# Mutating a nanobody against a CPCC family cysteine-rich protein

Target, a bacterial CPCC family cysteine-rich protein: MIQSSSVCCPCCGHRTLRERGAFEICPVCFWQDDGQDEHNAAESLGGPNEISLSEGRSNYKLFGASRRQDLTHVRLPRPDERVGDA

Starting nanobody (numbered sequentially along the chain): EVQLLESGGGLVQAGDSLRLSCAASGRTSSLYNMGWFRQAPGKEREFVAAIRWRSGNTYYADSVKGRFTISRDNAKNTVYLQMNSLKPEDTAIYYCAAVLVTPDPDYGGTIVESYWGQGTQVTVSS

All structures and binding outcomes here were predicted by computation, and none was measured.

## Trial 1: Ser114Ala

Swapping in Ser114Ala was predicted to make the nanobody a much weaker binder. The template, meaning the best design so far, therefore remained the starting sequence.

In CDR3, Ser114 had formed a hydrogen bond through its backbone to the target's Arg18. The alanine variant could not be placed confidently on the target. Because alanine retains the backbone groups, that bond alone did not explain the result; the serine hydroxyl may have helped shape the loop.

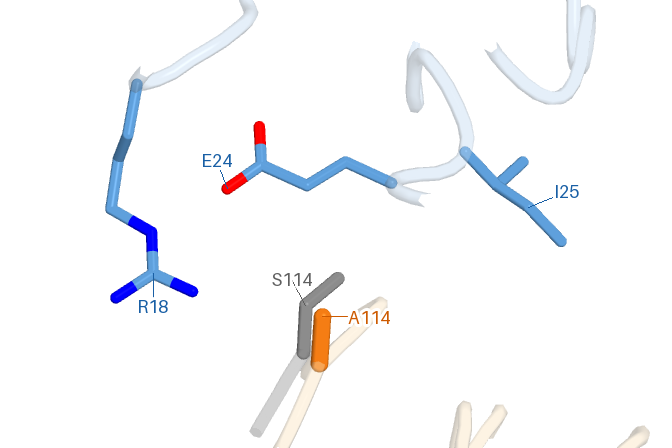
Ser114Ala near the target's Arg18, Glu24 and Ile25, with the old side chain gray, the new one orange and target residues blue. Throughout, dashed lines are the polar contacts of just the one model drawn; the text follows the consensus of the predictions, so the two can differ.

## Trial 2: Tyr32Phe and Ile111Val

The Tyr32Phe/Ile111Val variant probably bound worse, according to the prediction, and was discarded.

Phe32 in CDR1 lay against the target's Ile25 and Phe30 just as tyrosine had. Position 111 in CDR3 made no consistent target contact with either side chain. The contacts thus left the decline unexplained, and either the missing hydroxyl or the missing methyl group could have mattered.

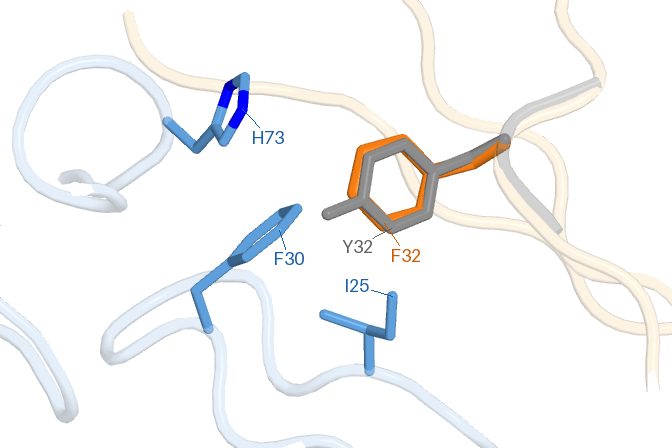
Tyr32Phe beside the target's Ile25, Phe30 and His73.

## Trial 3: Arg52His and Ile111Val

With Arg52His and Ile111Val, predicted binding came out weaker than for the template, which was kept.

Neither position 52 in CDR2 nor position 111 held a steady target contact, before or after. Ile111Val had now appeared in two weaker variants, but never alone, so its share remained uncertain.

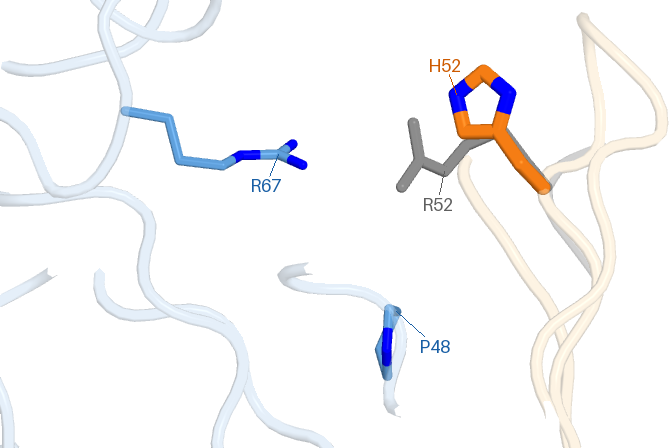
Arg52His with the target's Pro48 and Arg67.

## Trial 4: Arg52Val and Tyr59His

Given Arg52Val and Tyr59His, the model expected diminished binding, and neither mutation was retained.

Tyr59 in CDR2 had rested on a target loop at Gly47, Pro48 and Glu50, hydrogen-bonding to the glutamate. The smaller histidine ring kept the packing but lost the bond. Val52, like arginine, made no lasting contact, while the binder's Val112 left the target's Pro27. These losses plausibly contributed, although the two mutations could not be separated.

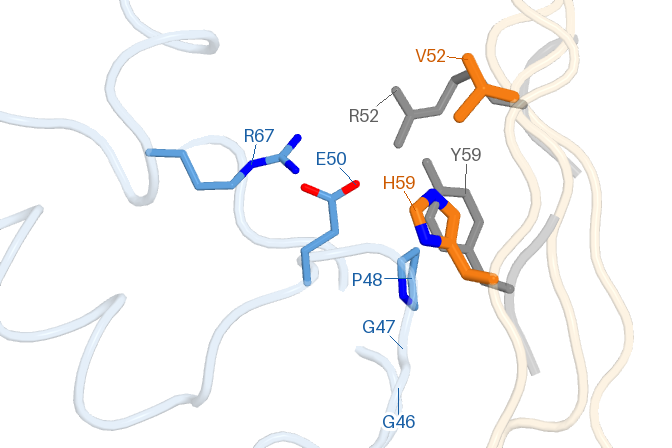
Tyr59His and Arg52Val with the target's Gly46, Gly47, Pro48, Glu50 and Arg67.

## Trial 5: Tyr59Val and Gly109Leu

Where Tyr59Val and Gly109Leu were made, predicted affinity fell sharply. The template stood.

No reliable bound arrangement emerged. Valine lacked both the ring and the hydroxyl that Tyr59 had presented to the target. Leucine added bulk to CDR3 where Gly109 had only grazed the target's Thr72, His73 and Val74. Either change could have disrupted the fit.

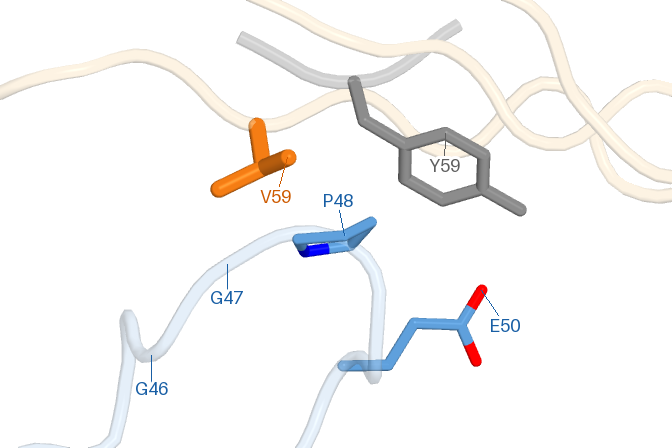
Tyr59Val at the target's Gly46, Gly47, Pro48 and Glu50.

## Trial 6: Val112Tyr and Ser114Asp

Introducing Val112Tyr and Ser114Asp left a far weaker binder in the prediction, and the pair was dropped.

Val112 in CDR3 had fitted against the target's Ile25 and Pro27, a nonpolar spot that a tyrosine might overfill. Aspartate brought a negative charge to the position that had bonded to the target's Arg18. With no dependable model of the complex, neither explanation could be checked.

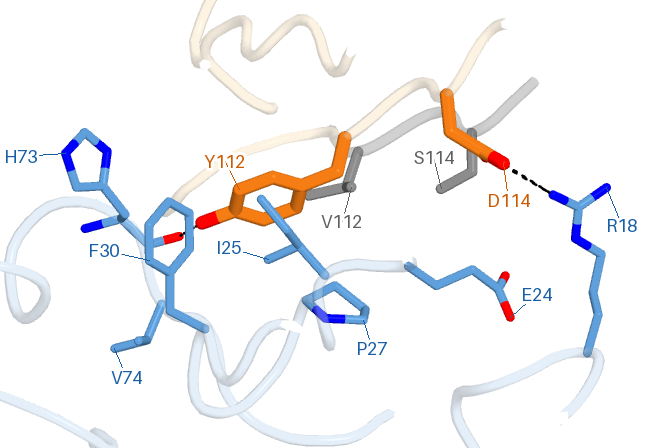
Val112Tyr and Ser114Asp with the target's Arg18, Glu24, Ile25, Pro27, Phe30, His73 and Val74.

## Trial 7: Gly109Arg

The Gly109Arg variant was predicted to bind worse and was set aside.

In place of glycine's light touch, arginine put a positive charge near the target's Arg75 and Arg78. The binder's neighboring Thr110 lost its backbone-to-backbone hydrogen bond with the target's His73, and Val112 lost its contact with the target's Pro27. Charge repulsion and a disturbed CDR3 conformation were both plausible causes.

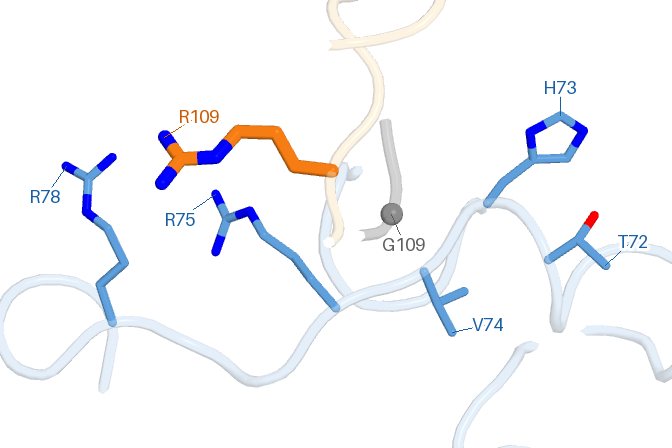
Gly109Arg near the target's Thr72, His73, Val74, Arg75 and Arg78.

## Trial 8: Ser114Gly

With Ser114Gly, computed binding came out below that of the template, so serine stayed.

Glycine did not maintain the backbone hydrogen bond to the target's Arg18 or any other steady contact. The penalty was milder than with alanine, but both results suggested that the serine side chain helped position this end of CDR3.

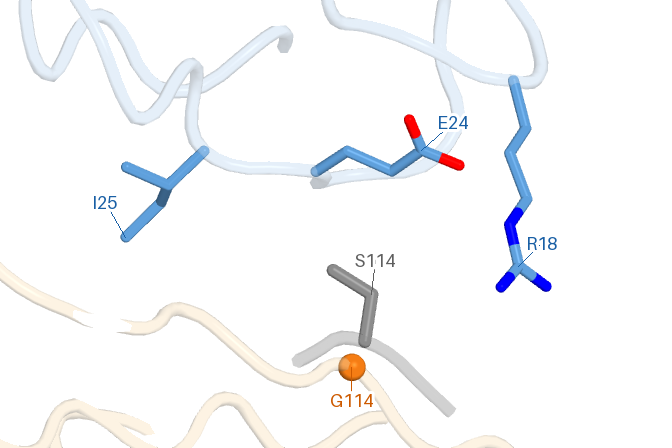
Ser114Gly near the target's Arg18, Glu24 and Ile25.

## Trial 9: Gly109Ile

Given Gly109Ile, the model expected greatly diminished binding, and the template was unchanged.

The variant had no convincing placement on the target. Since isoleucine is uncharged, repulsion could not be the whole problem at position 109. More likely, the loop needed glycine's small size or backbone freedom as it passed the target's Thr72 to Val74.

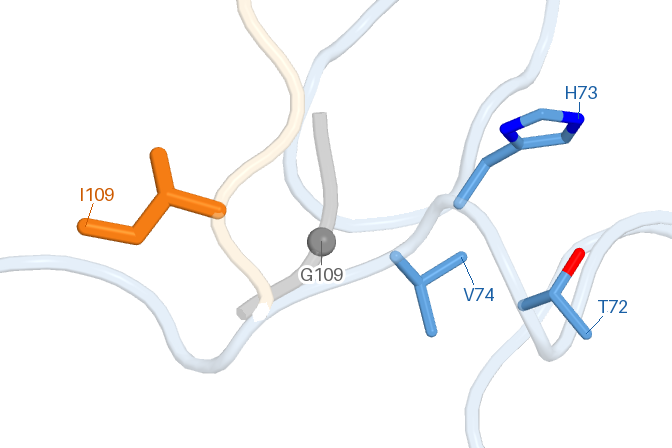
Gly109Ile beside the target's Thr72, His73 and Val74.

## Trial 10: Tyr32Gly and Tyr59Trp

Where Tyr32Gly and Tyr59Trp were combined, predicted affinity dropped steeply, and both were rejected.

Glycine removed the ring that had covered the target's Ile25 and Phe30. Tryptophan enlarged the ring facing the target's Pro48 and removed the hydroxyl available to its Glu50. The complex could not be modelled confidently, leaving the cost of each mutation unknown.

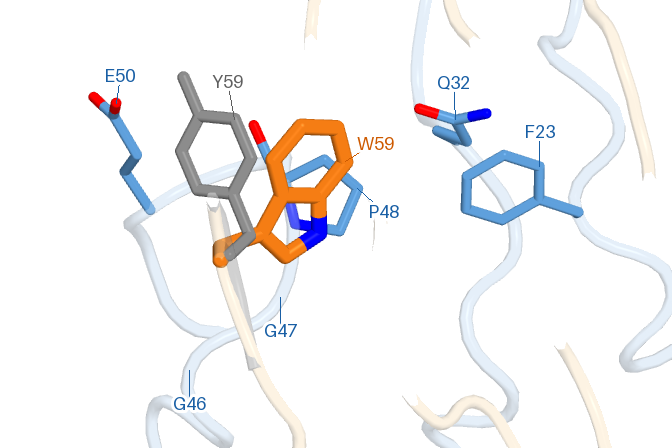
Tyr59Trp, laid onto the earlier design's pose, with the target's Phe23, Gln32, Gly46, Gly47, Pro48 and Glu50.

## Trial 11: Gly35Met and Ala50Lys

Swapping in Gly35Met and Ala50Lys was predicted to make the nanobody a stronger binder. This variant became the template.

Ala50 in CDR2 had packed against the target's Phe23. Lysine instead hydrogen-bonded to the backbone of the target's Pro48 and lay along its Glu50, forming a salt bridge, though it also approached the target's positive Arg67. In CDR1, Gly35 had brushed the target's Phe23, whereas methionine brushed its Gln32.

The binder also shifted. Its Tyr32 left the target's Ile25 for His73 and a hydrogen bond to Asp70, and its Val112 reached the target's Phe30. Its Asn33 lost contact with the target's Phe23 and Gln32. Amid such rearrangement, the gain could not be assigned to the salt bridge alone.

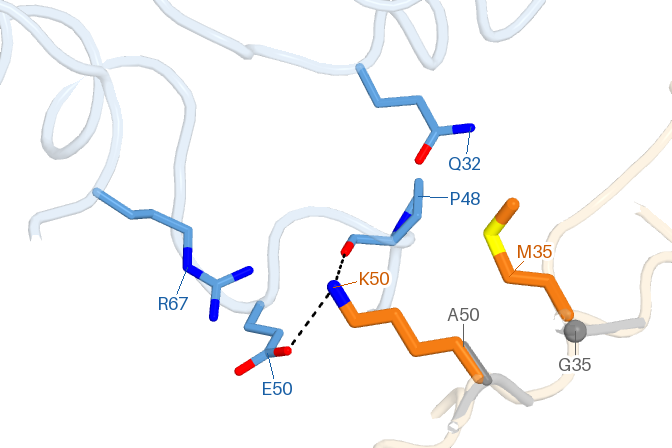
Ala50Lys and Gly35Met with the target's Gln32, Pro48, Glu50 and Arg67, the old binder laid onto the new pose.

## Trial 12: Lys50Ala and Thr110Ser

The Lys50Ala/Thr110Ser variant probably bound better, according to the model, and became the template, carrying Met35 with it.

The restored Ala50 only skimmed the target's Pro48, giving up the salt bridge and also the proximity to the target's Arg67. Ser110 in CDR3 kept threonine's packing and backbone pairing with the target's His73, but its other hydrogen bond went to the histidine side chain instead of the backbone.

The binder moved again. Met35 settled on the target's Phe23, Asn33 regained the target's Gln32, and Tyr32 returned to the target's Ile25 at the expense of Asp70 and His73. Framework Phe47 lost the target's Gly47. Lysine had proved dispensable, but the benefit of Ser110 was not isolated.

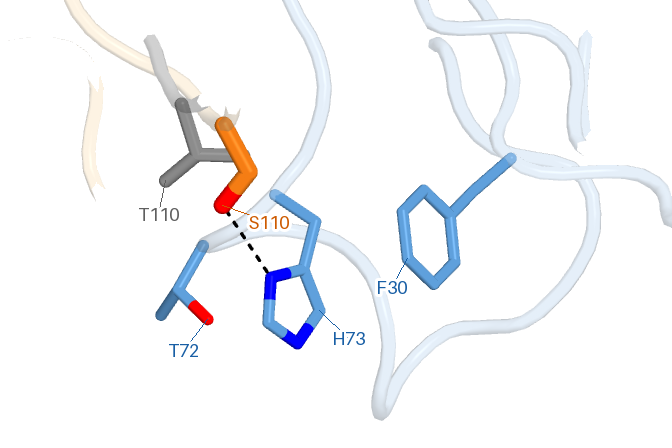
Thr110Ser with the target's Phe30, Thr72 and His73.

## Trial 13: Arg52Leu and Val101Leu

With Arg52Leu and Val101Leu, predicted binding came out weaker than for the template, and neither was adopted.

Leu52 removed a positive charge that now lay near the target's Arg67. Leu101 in CDR3 kept valine's contact with the target's Phe30 and extended to His73, while Val112 regained the target's Pro27. However, the binder's Asn33 lost its bond to the target's Gln32, and Met35 came off the target's Phe23. Those losses may have outweighed the local gains.

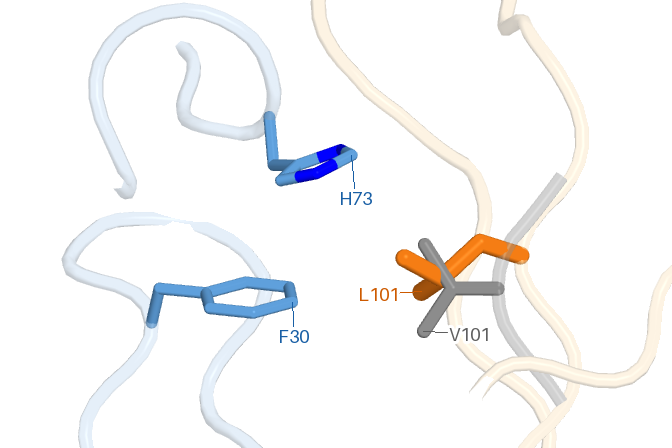
Val101Leu against the target's Phe30 and His73.

## Trial 14: Gly109Val

Given Gly109Val, the model expected severely diminished binding, so glycine was retained.

Valine packed against the target's Arg75, and the binder's Val101 gained contact with the target's His73. Added contacts did not account for such a decline. As with isoleucine, a branched side chain may have strained a loop conformation suited to glycine.

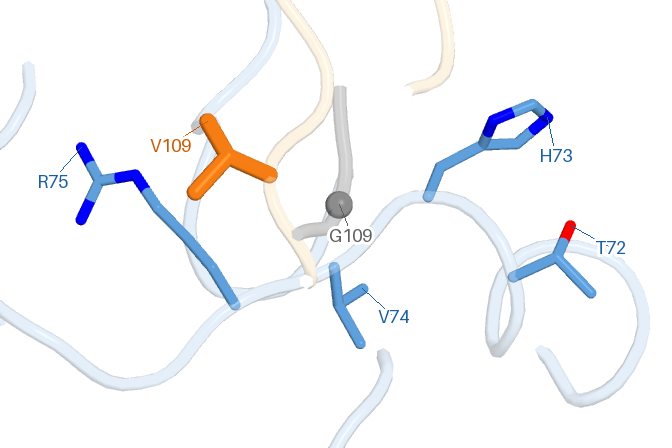
Gly109Val beside the target's Thr72, His73, Val74 and Arg75.

## Trial 15: Val112Pro

Where Val112Pro was made, predicted affinity climbed, and the variant became the template.

Val112 had been touching the target's Ile25 and Phe30; proline kept both and added Pro27. The binder's Tyr32 regained its hydrogen bond to the target's Asp70, and Phe47 returned to the target's Gly47, although framework Arg45 lost its salt bridge to the target's Glu19. The compact ring probably suited this nonpolar patch and may also have stiffened CDR3 in a favorable shape.

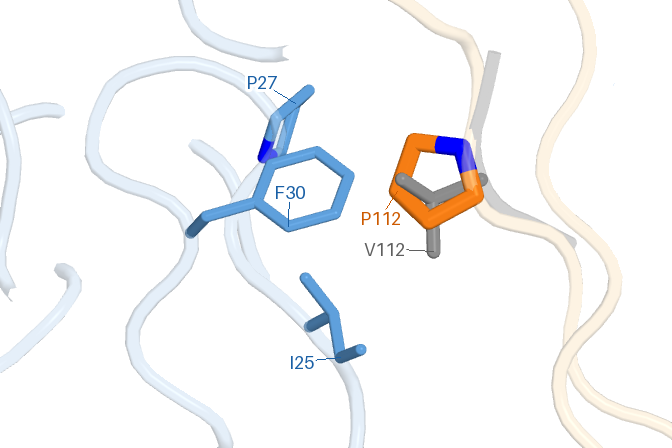
Val112Pro against the target's Ile25, Pro27 and Phe30.

## Trial 16: Tyr107Leu

Swapping in Tyr107Leu was predicted to leave the nanobody about as good a binder as before. The template kept tyrosine.

Tyr107 in CDR3 had leaned on the target's Arg78, and leucine lay against both Arg75 and Arg78. Arginine's aliphatic stem offers a packing surface, which apparently did not require an aromatic partner here.

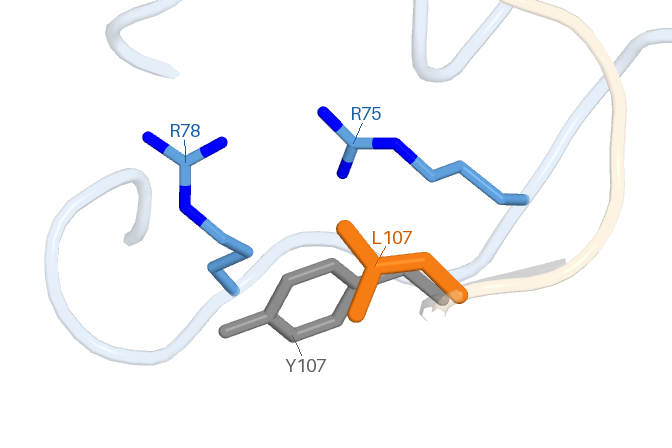
Tyr107Leu with the target's Arg75 and Arg78.

## Trial 17: Tyr59His and Asp104Lys

The Tyr59His/Asp104Lys variant was predicted to bind worse and was not carried forward.

This time His59 preserved both the loop packing and the hydrogen bond to the target's Glu50, so loss of that bond could not explain every histidine result. Asp104 in CDR3 had just reached the target's Arg75, whereas lysine made no steady contact. The binder's Tyr107 exchanged packing on the target's Arg78 for a hydrogen bond, and its Arg52 approached the target's Arg67. Charge reversal near an arginine-rich surface may have hurt, as may the smaller ring at position 59.

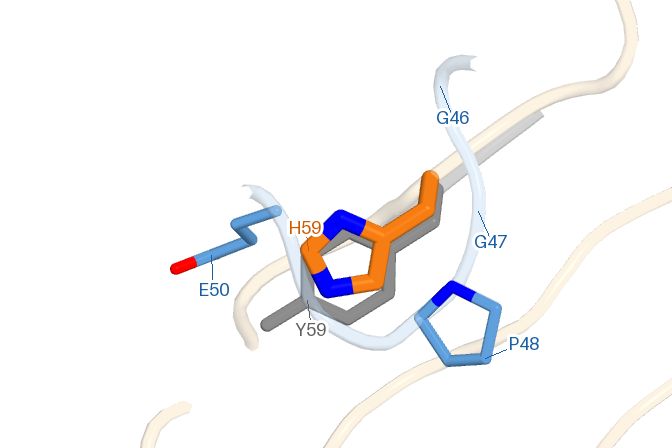
Tyr59His at the target's Gly46, Gly47, Pro48 and Glu50.

## The final design

The best design was the template from trial 15, carrying Gly35Met, Thr110Ser and Val112Pro. It was predicted to bind far better than the starting nanobody, with a confidently modelled interface.

Final sequence: EVQLLESGGGLVQAGDSLRLSCAASGRTSSLYNMMWFRQAPGKEREFVAAIRWRSGNTYYADSVKGRFTISRDNAKNTVYLQMNSLKPEDTAIYYCAAVLVTPDPDYGGSIPESYWGQGTQVTVSS

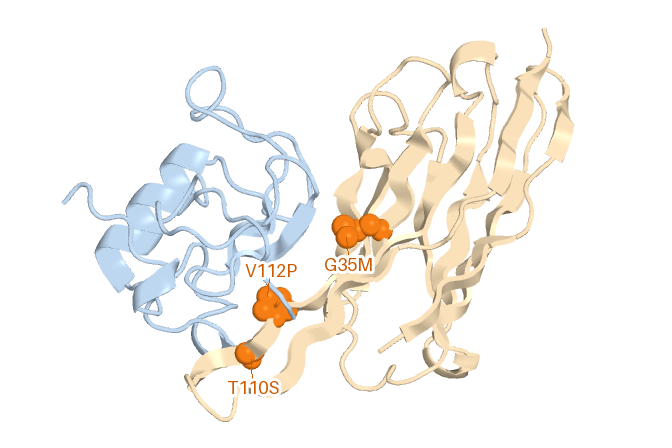
The final complex, with the target pale blue, the binder pale orange and side chains that differ from the start as orange spheres.

## What this target wants from a binder

The predictions favored nonpolar coverage of the target's Ile25, Pro27 and Phe30, supplied by the binder's Tyr32, Val99, Val101 and Pro112. Compact proline at 112 was the only improvement isolated by a single mutation. Framework Phe37 and Phe47 covered the target's Phe23, while Phe47 and Tyr59 lay on its Gly47 and Pro48.

Hydrogen bonds joined the binder's Tyr32 to the target's Asp70, Asn33 to Gln32, Tyr59 to Glu50, and the small, polar Ser110 to His73. Keeping tyrosine at 32 and 59 was favored, although their replacements were always tested with another mutation. Position 107 accepted tyrosine or leucine, and Met35 accompanied the gains without being tested alone.

The predictions most clearly discouraged replacing the binder's Gly109 or Ser114. More tentatively, they argued against a bulky residue at 112 and added positive charge near the target's Arg75 and Arg78. Extra contacts did not reliably improve predicted binding, and preserving the shape of CDR3 appeared to matter more.